Side-chain swaps in a minibinder against a bacterial EthD domain-containing protein

The site on this bacterial EthD domain-containing protein poses a problem of mixed chemistry. Aromatic and aliphatic side chains lie close to lysines and exposed backbone groups, so a binder has to cover nonpolar surface without stranding polar groups away from water. The binder here is a helical miniprotein of 86 residues that meets the site with its second and third helices. All structures and binding effects described here are computed predictions, and none has been measured.

Target sequence: MILVTVMYPAGEAFDTDYYLKTHMPLVKDRWGPLGLKSAQAIKGVAKPDGSAPDYQMTALLTFGSMEDFKAAGKAHGKEIFADIPNFTKAQAVVQINDVVF

Starting binder sequence: SERLFGKFFDEEFEEAVEFYKAQGKPDAVEFLYDYKDALRLVIHKLVEKDLAAAGLTLSTVSSSELRSYVRTRVTKKAKMLVAAFA

Computed backbone of the complex, before any changes:
């Protein structure tokens, strides 16, 4: 089980309405048949000390395996990648994680 | 201009390809060529947004400024794509 984190740094404009109503549904529609087990978005609120979060939005994409993620990217990654400028110019930080707990 | 955007995109794209060739990563090179057209479209949109934030357009930006915007966006996006999918 892997968890792909797509973390959008704070500071740049981010169209949350488009992201939640168009982009994330596109991701689920295209990658759901290809091993995407769950897709969540978390909105940055604050660090524990009350200061501004480092990431304004993070997608949490769960795949059954690395092979499923790579195949999903090959199949529809171009379309999903091409949609990103419609909601932000922020440069996402992408990390692939094992679920270990 | 659109012609200069296309010229600078192609030049910066090939520079990214040569970076991965020099590292001996043929899979990353193949991936970049597969994504080239999608990358061009995304970089075009991002550069237009960068220009608009500076009060500029593709028709008003200087050649040297346009190359700089294109280079910044191509470099960052190519590395992200290879890291994520290649």
């Amino acid at each position: 089980m892997i968890l792909v984190t797509v973390m959008y740094p704070a500071g740049e404009a981010f169209d949350t309405d488009y992201y939640l109503k168009t982009h994330m549904p596109l991701v689920k529609d295209r990658w759901g048949p290809l091993g995407l087990k769950s897709a969540q978005a978390i909105k940055g609120v604050a660090k524990p000390d009350g200061s501004a979060p480092d990431y304004q939005m993070t997608a949490l994409l769960t795949f059954g395996s690395m092979e499923d993620f790579k195949a999903a990217g090959k199949a529809h990654g171009k379309e999903i990648f091409a949609d990103i400028p419609n909601f932000t110019k922020a440069q996402a930080v992408v990390q692939i994680n094992d679920v270990v707990f | 201009s659109e012609r200069l955007f296309g010229k600078f995109f192609d030049e910066e794209f090939e520079e990214a390809v040569e970076f991965y060739k020099a590292q001996g990563k043929p899979d990353a090179v193949e991936f970049l060529y597969d994504y080239k057209d999608a990358l061009r479209l995304v970089i075009h949109k991002l550069v237009e947004k960068d220009l608009a934030a500076a009060g500029l357009t593709l028709s008003t930006v200087s050649s040297s400024e346009l190359r700089s915007y294109v280079r910044t966006r191509v470099t960052k996006k190519a590395k992200m794509l290879v890291a994520a999918f290649a």

In the starting model, binder helix 2 runs past target K78, F81, P85 and K89, while helix 3 reaches from target K89 and Q91 across V94 to W31 and F69. Each candidate is made from the running best and compared with it, beginning with the starting design.

Candidate 1 swaps Y to L at position 35, A to D at 84 and F to W at 85, and scores far below the running best. Originally, binder Y35 lies against target G77, K78 and F81, A84 against target V94, and F85 against target W31, F69 and G73. The variant has no reliable predicted placement. A carboxylate beside valine or an oversized ring could be responsible, but the effects cannot be separated.

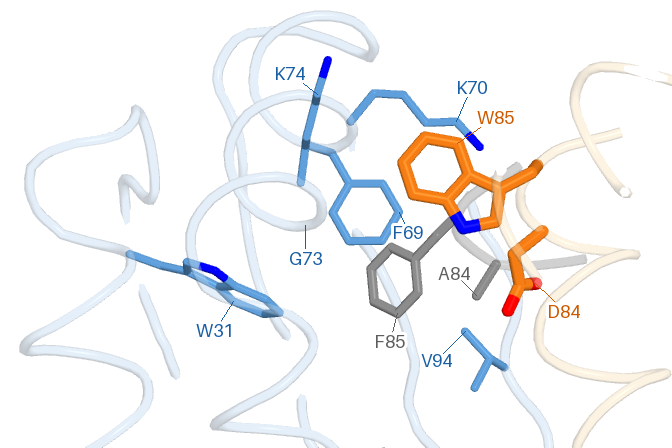
A to D at 84 and F to W at 85, overlaid on the earlier pose, with old side chains gray, new ones orange and target residues, including W31, F69 and V94, blue. Here and below, any dashes link polar atoms that lie close in one sampled model; the text counts only contacts that most of the models share.

Candidate 2, with V to L at position 42, K to V at 45 and F to S at 85, also scores far below. Binder V42 and K45 had both covered target P85, and the new complex is too uncertain to read. Serine plausibly leaves the target's W31 and F69 uncovered, though the helix 2 swaps may contribute.

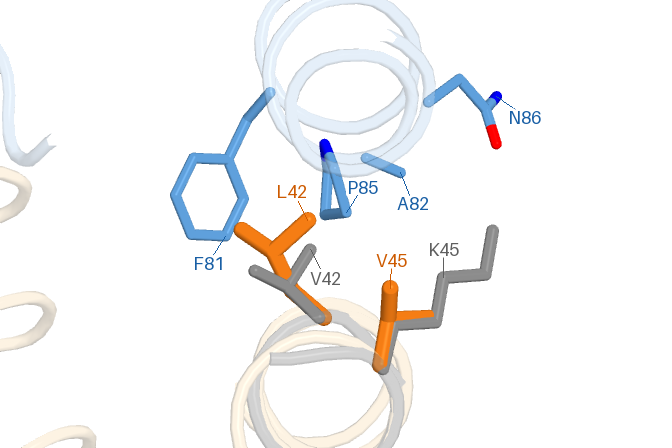
V to L at 42 and K to V at 45, overlaid on the earlier pose beside target F81, A82 and P85.

Candidate 3 combines K to R at position 49, D to Y at 50 and F to T at 85. It scores far below the running best, with no dependable binding arrangement. Tyrosine cannot reproduce the salt bridge from binder D50 to target K89, and threonine offers much less nonpolar surface than phenylalanine. Either loss could matter.

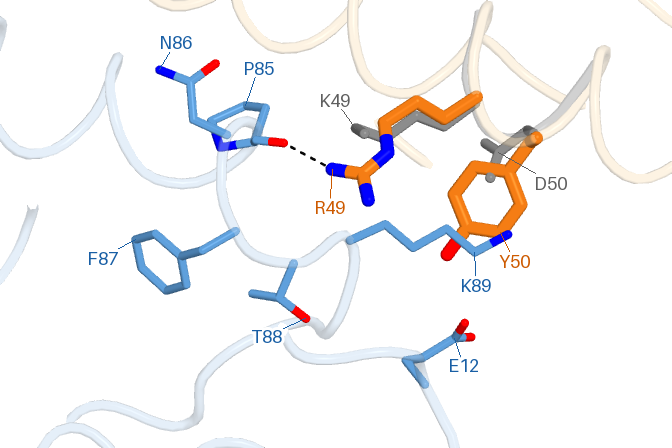
K to R at 49 and D to Y at 50, near target P85, N86 and K89.

Candidate 4 makes one swap, D to T at position 34, and scores far below. Binder D34, on helix 2, forms a salt bridge and a backbone hydrogen bond with target K78. With neutral threonine there, the binder cannot be placed with confidence, which suggests that the charge pair helps anchor this end of the helix.

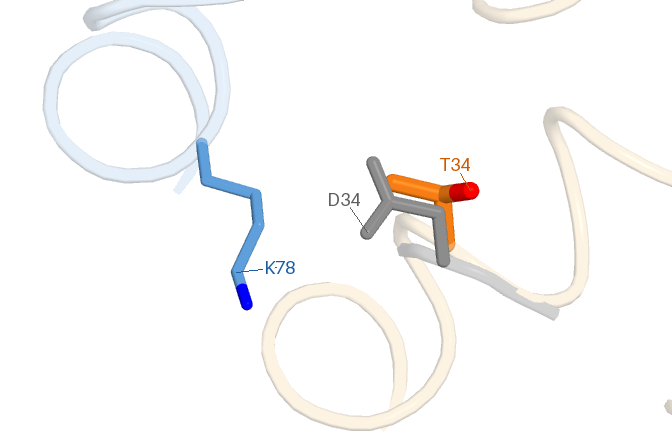
D to T at 34, beside target K78.

Swapping K to H at position 45, M to E at 80 and F to I at 85 gives candidate 5, which scores far below the running best. Its contacts are unresolved. Binder M80 had rested on target F81 and V94, where burying a glutamate should be costly, and isoleucine removes the ring that met target W31 and F69.

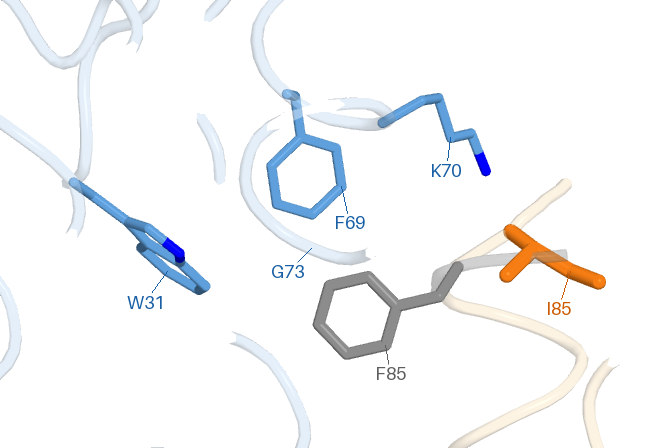
F to I at 85, overlaid on the earlier pose near target W31, F69 and G73.

Candidate 6 carries K to D at position 49, R to Q at 73 and K to Y at 77, and scores below the running best. Binder D49 still touches target K89 but lacks lysine's hydrogen bond to the target P85 backbone. Binder Q73 gives up arginine's bond to the target K89 backbone. Binder Y77 bonds there instead, but leaves target Q91, and binder M80 slips off target V94. The losses appear to outweigh the gains.

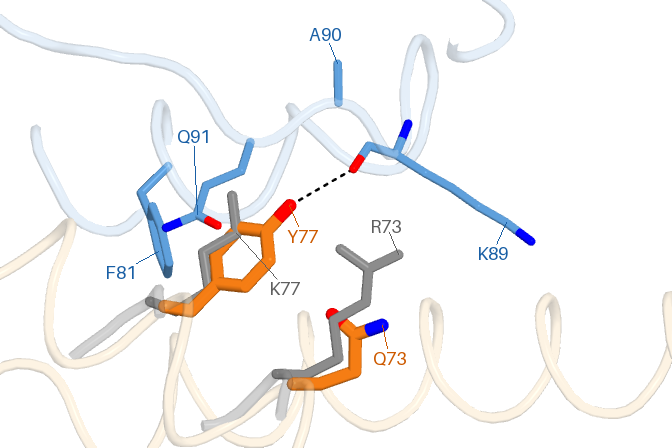
K to Y at 77 and R to Q at 73, with target F81, K89 and Q91.

Candidate 7 changes K to S at position 77 and scores far above, becoming the running best. On helix 3, the lysine had pressed against target F81 and hydrogen-bonded to target Q91. Serine only grazes them, and binder Y35 also loses contact with target F81, so the contacts do not explain the gain. One possibility is that a long, charged side chain costs more to confine here than its interactions repay.

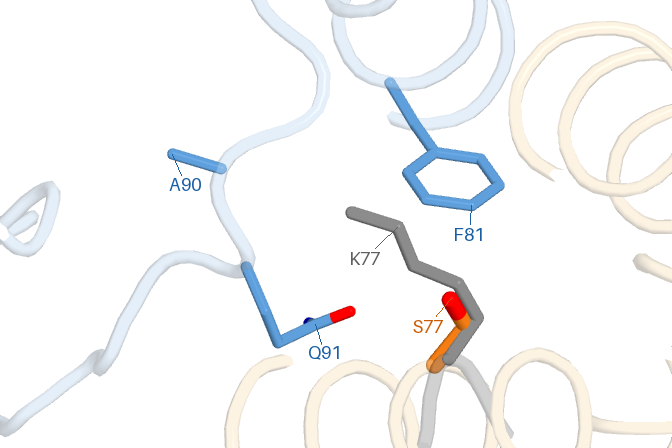
K to S at 77, with target F81, A90 and Q91.

Candidate 8 swaps Y to F at position 35 and scores about level with the running best, so the swap is not kept. The ring still lies on target G77 and K78. The hydrogen bond to the target K78 backbone disappears, while binder A84 gains a backbone bond to target K70. The tyrosine hydroxyl seems dispensable.

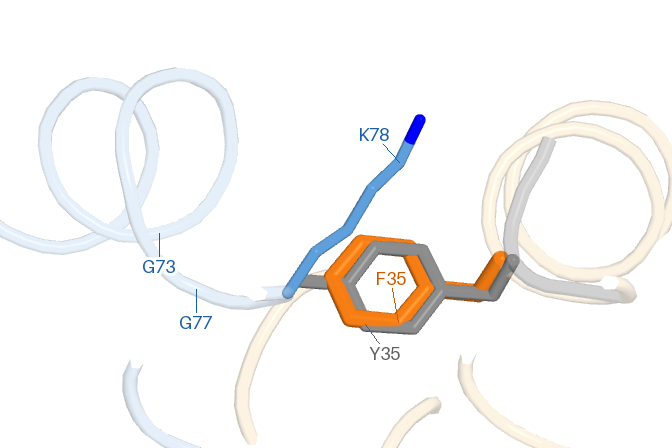
Y to F at 35, beside target G73, G77 and K78.

Candidate 9 brings together Y to W at position 35, A to G at 38 and V to Y at 42, and scores far below. Binder W35 stays on target G77 and K78, but G38 loses alanine's contact with that lysine, and Y42 trades target A82 for I84. The salt bridge to target K78 moves from binder D34 to D37, and binder L39 leaves target F81. Larger rings may displace helix 2, and glycine may weaken the helix itself.

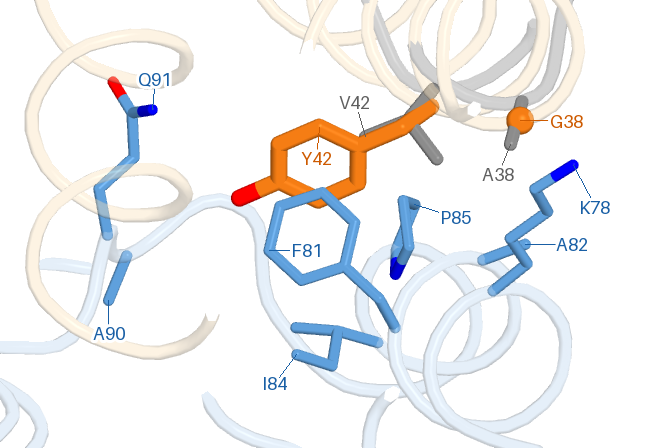
V to Y at 42 and A to G at 38, near target K78, F81, I84 and P85.

With V to A at position 42 alone, candidate 10 scores below the running best. Valine spans target F81, A82 and P85, whereas alanine reaches only F81. The missing methyl groups probably leave this nonpolar patch underfilled.

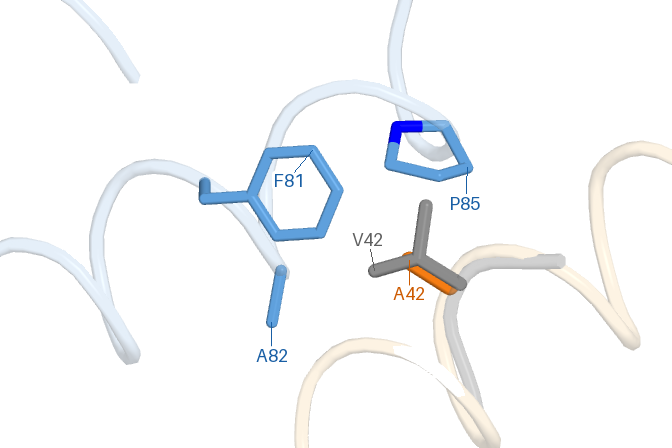
V to A at 42, facing target F81, A82 and P85.

Candidate 11 swaps K to M at position 45, R to Q at 73 and F to V at 85. It scores far below and yields no trustworthy complex. The swaps disturb contacts with target P85, the K89 backbone and the aromatic pair W31 and F69. Repeated failures without binder F85 point to that ring, although other swaps always accompany its replacement.

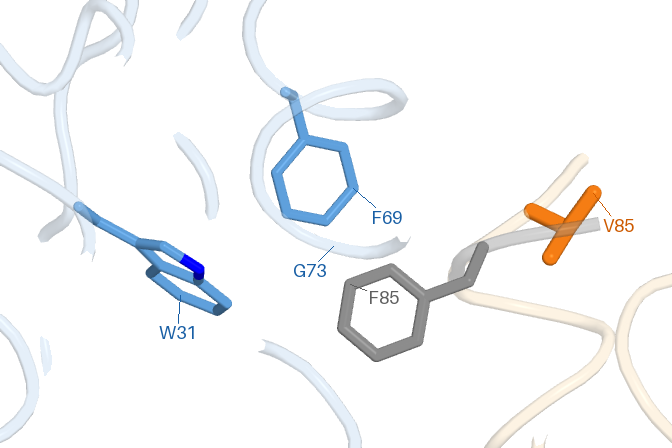
F to V at 85, with target W31, F69 and G73.

Candidate 12 has I to V at position 43, K to G at 76 and S to N at 77. It scores above the running best, and all three swaps are carried forward. Binder N77 rests on target F81 and hydrogen-bonds to target Q91, much as lysine did but without the length or charge. That may explain the gain, though it is not isolated. Binder G76 largely withdraws from target Q91, and position 43 has no lasting target contact before or after. Binder A84 and F85 also gain contact with target V94 and G77, respectively.

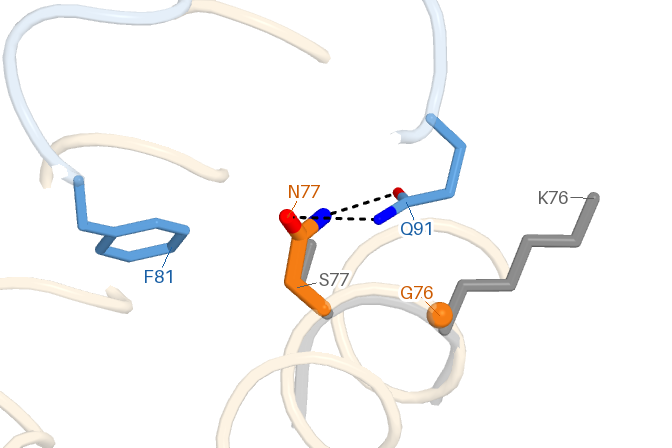
S to N at 77 and K to G at 76, beside target F81 and Q91.

Candidate 13, with L to D at position 46, G to S at 76 and A to W at 83, scores far below. Binder L46 had covered target P85 and K89, which aspartate hardly reaches. Binder S76 gains a hydrogen bond to target Q91 as N77 loses its own, and binder W83 only brushes target I96. Losing leucine's nonpolar cover is a likely contributor.

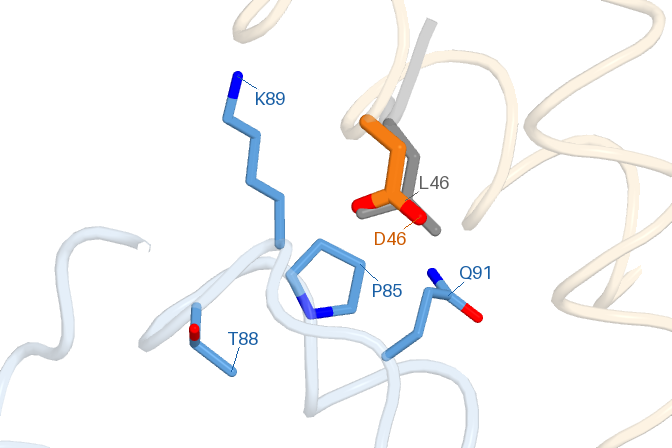
L to D at 46, near target P85, T88 and K89.

Candidate 14 changes V to R at position 42, K to R at 45 and L to H at 46, and scores far below the running best. The original residues gather around target P85, and the variant has no clear docked position. A proline ring offers no hydrogen-bonding partner, so polar replacements for valine and leucine probably suit it poorly.

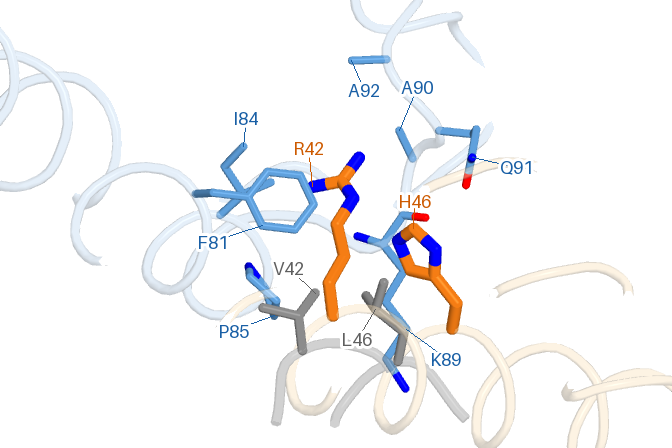
V to R at 42 and L to H at 46, with target F81, P85 and K89.

Y to E at position 33, R to S at 73 and N to W at 77 make candidate 15, which scores far below. Binder position 33 stays off the interface, and S73 loses the bond to the target K89 backbone. Binder W77 spreads over target F81, I84 and the K89 to Q91 loop, but lacks asparagine's hydrogen bond. Binder K49 and M80 both lose some packing, suggesting that the bulky ring makes its contacts at their expense.

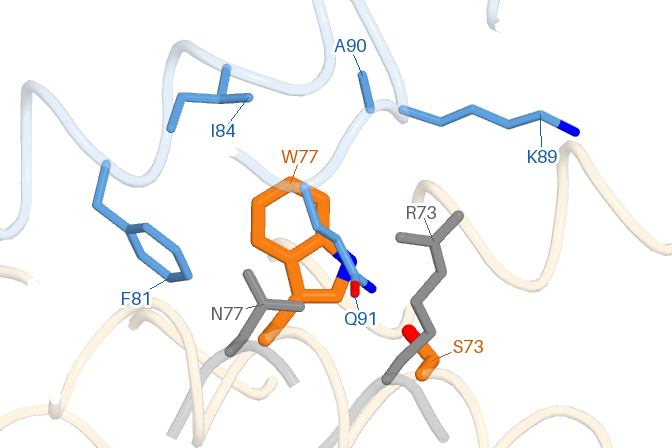
N to W at 77 and R to S at 73, near target F81, I84, K89 and Q91.

Candidate 16 swaps Y to D at position 35, A to D at 38 and K to F at 49. It scores far below, and its placement is uncertain. Acids near target K78 might seem attractive, but binder Y35 and A38 had supplied close packing that aspartates are unlikely to replace. Phenylalanine also cannot donate lysine's hydrogen bond to the target P85 backbone.

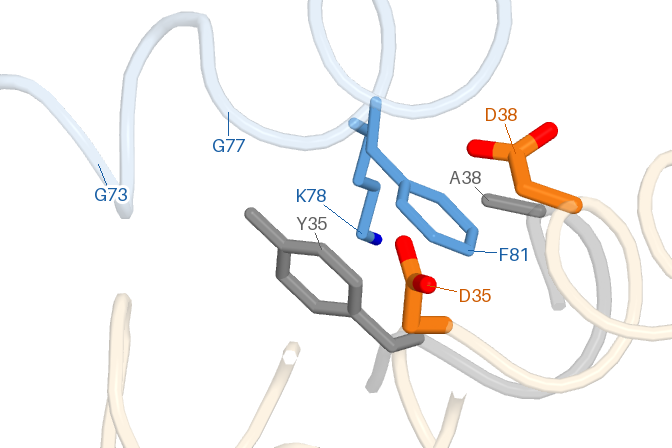
Y to D at 35 and A to D at 38, beside target G77, K78 and F81.

Candidate 17 combines F to V at position 31, Y to F at 35 and M to F at 80. It scores above the running best and replaces it. Binder F80 keeps methionine's contacts with target F81, A92 and V94 and also reaches target V6. Binder position 31 remains off the interface, F35 keeps its packing without the hydroxyl's bonds, and F85 loses contact with target G77. Since Y to F alone scored about level earlier, fuller packing at 80 is a reasonable explanation, though the swap at 31 may contribute.

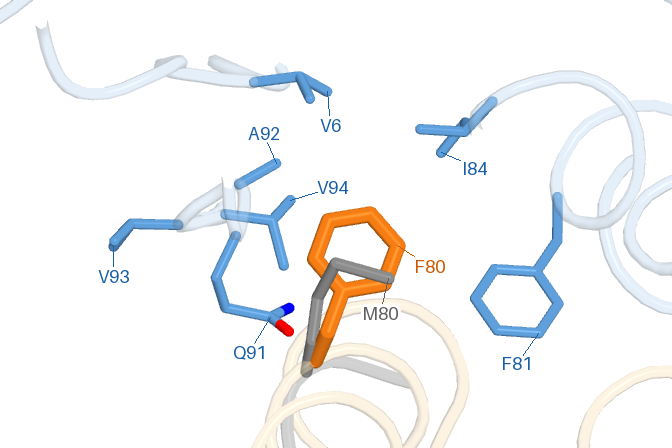
M to F at 80, with target V6, F81, A92 and V94.

Candidate 17 is the best design overall and scores far above the start, with a confidently predicted interface. It differs from the starting binder by carrying V31, F35, V43, G76, N77 and F80.

Final binder sequence: SERLFGKFFDEEFEEAVEFYKAQGKPDAVEVLYDFKDALRLVVHKLVEKDLAAAGLTLSTVSSSELRSYVRTRVTGNAKFLVAAFA

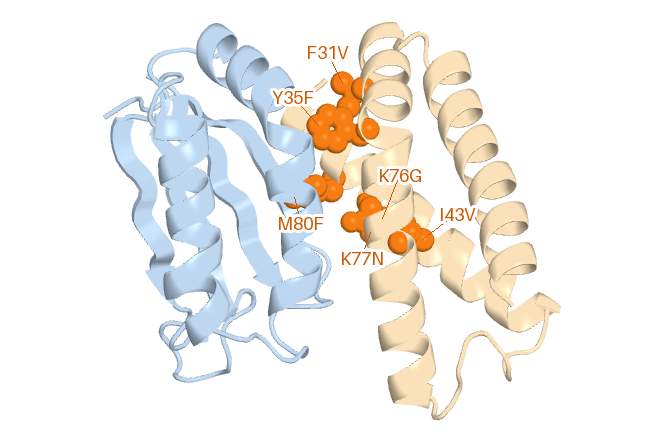
The whole final complex, with the target pale blue, the binder pale orange and side chains that differ from the start as orange spheres.

For this target, the predictions favor a closely fitted nonpolar center. Binder L39, V42, F80 and L81 surround target F81, while binder V42 and L46 cover target P85. Valine fares best among the residues tried at 42. Phenylalanine or tyrosine suits position 35, and on the evidence of combined swaps, phenylalanine suits 80, against the target's strands, and 85, against target W31 and F69.

Around that center, the predictions favor an acid at binder position 34 for target K78 and a compact, neutral, polar residue at 77 beside target Q91. They also favor keeping binder K49, D50 and R73 for the target backbone and K89, although none of these is tested alone. They disfavor charges at the packing positions 35, 38, 42, 46, 80 and 84, lysine or large rings at 77, and every replacement tried for binder F85.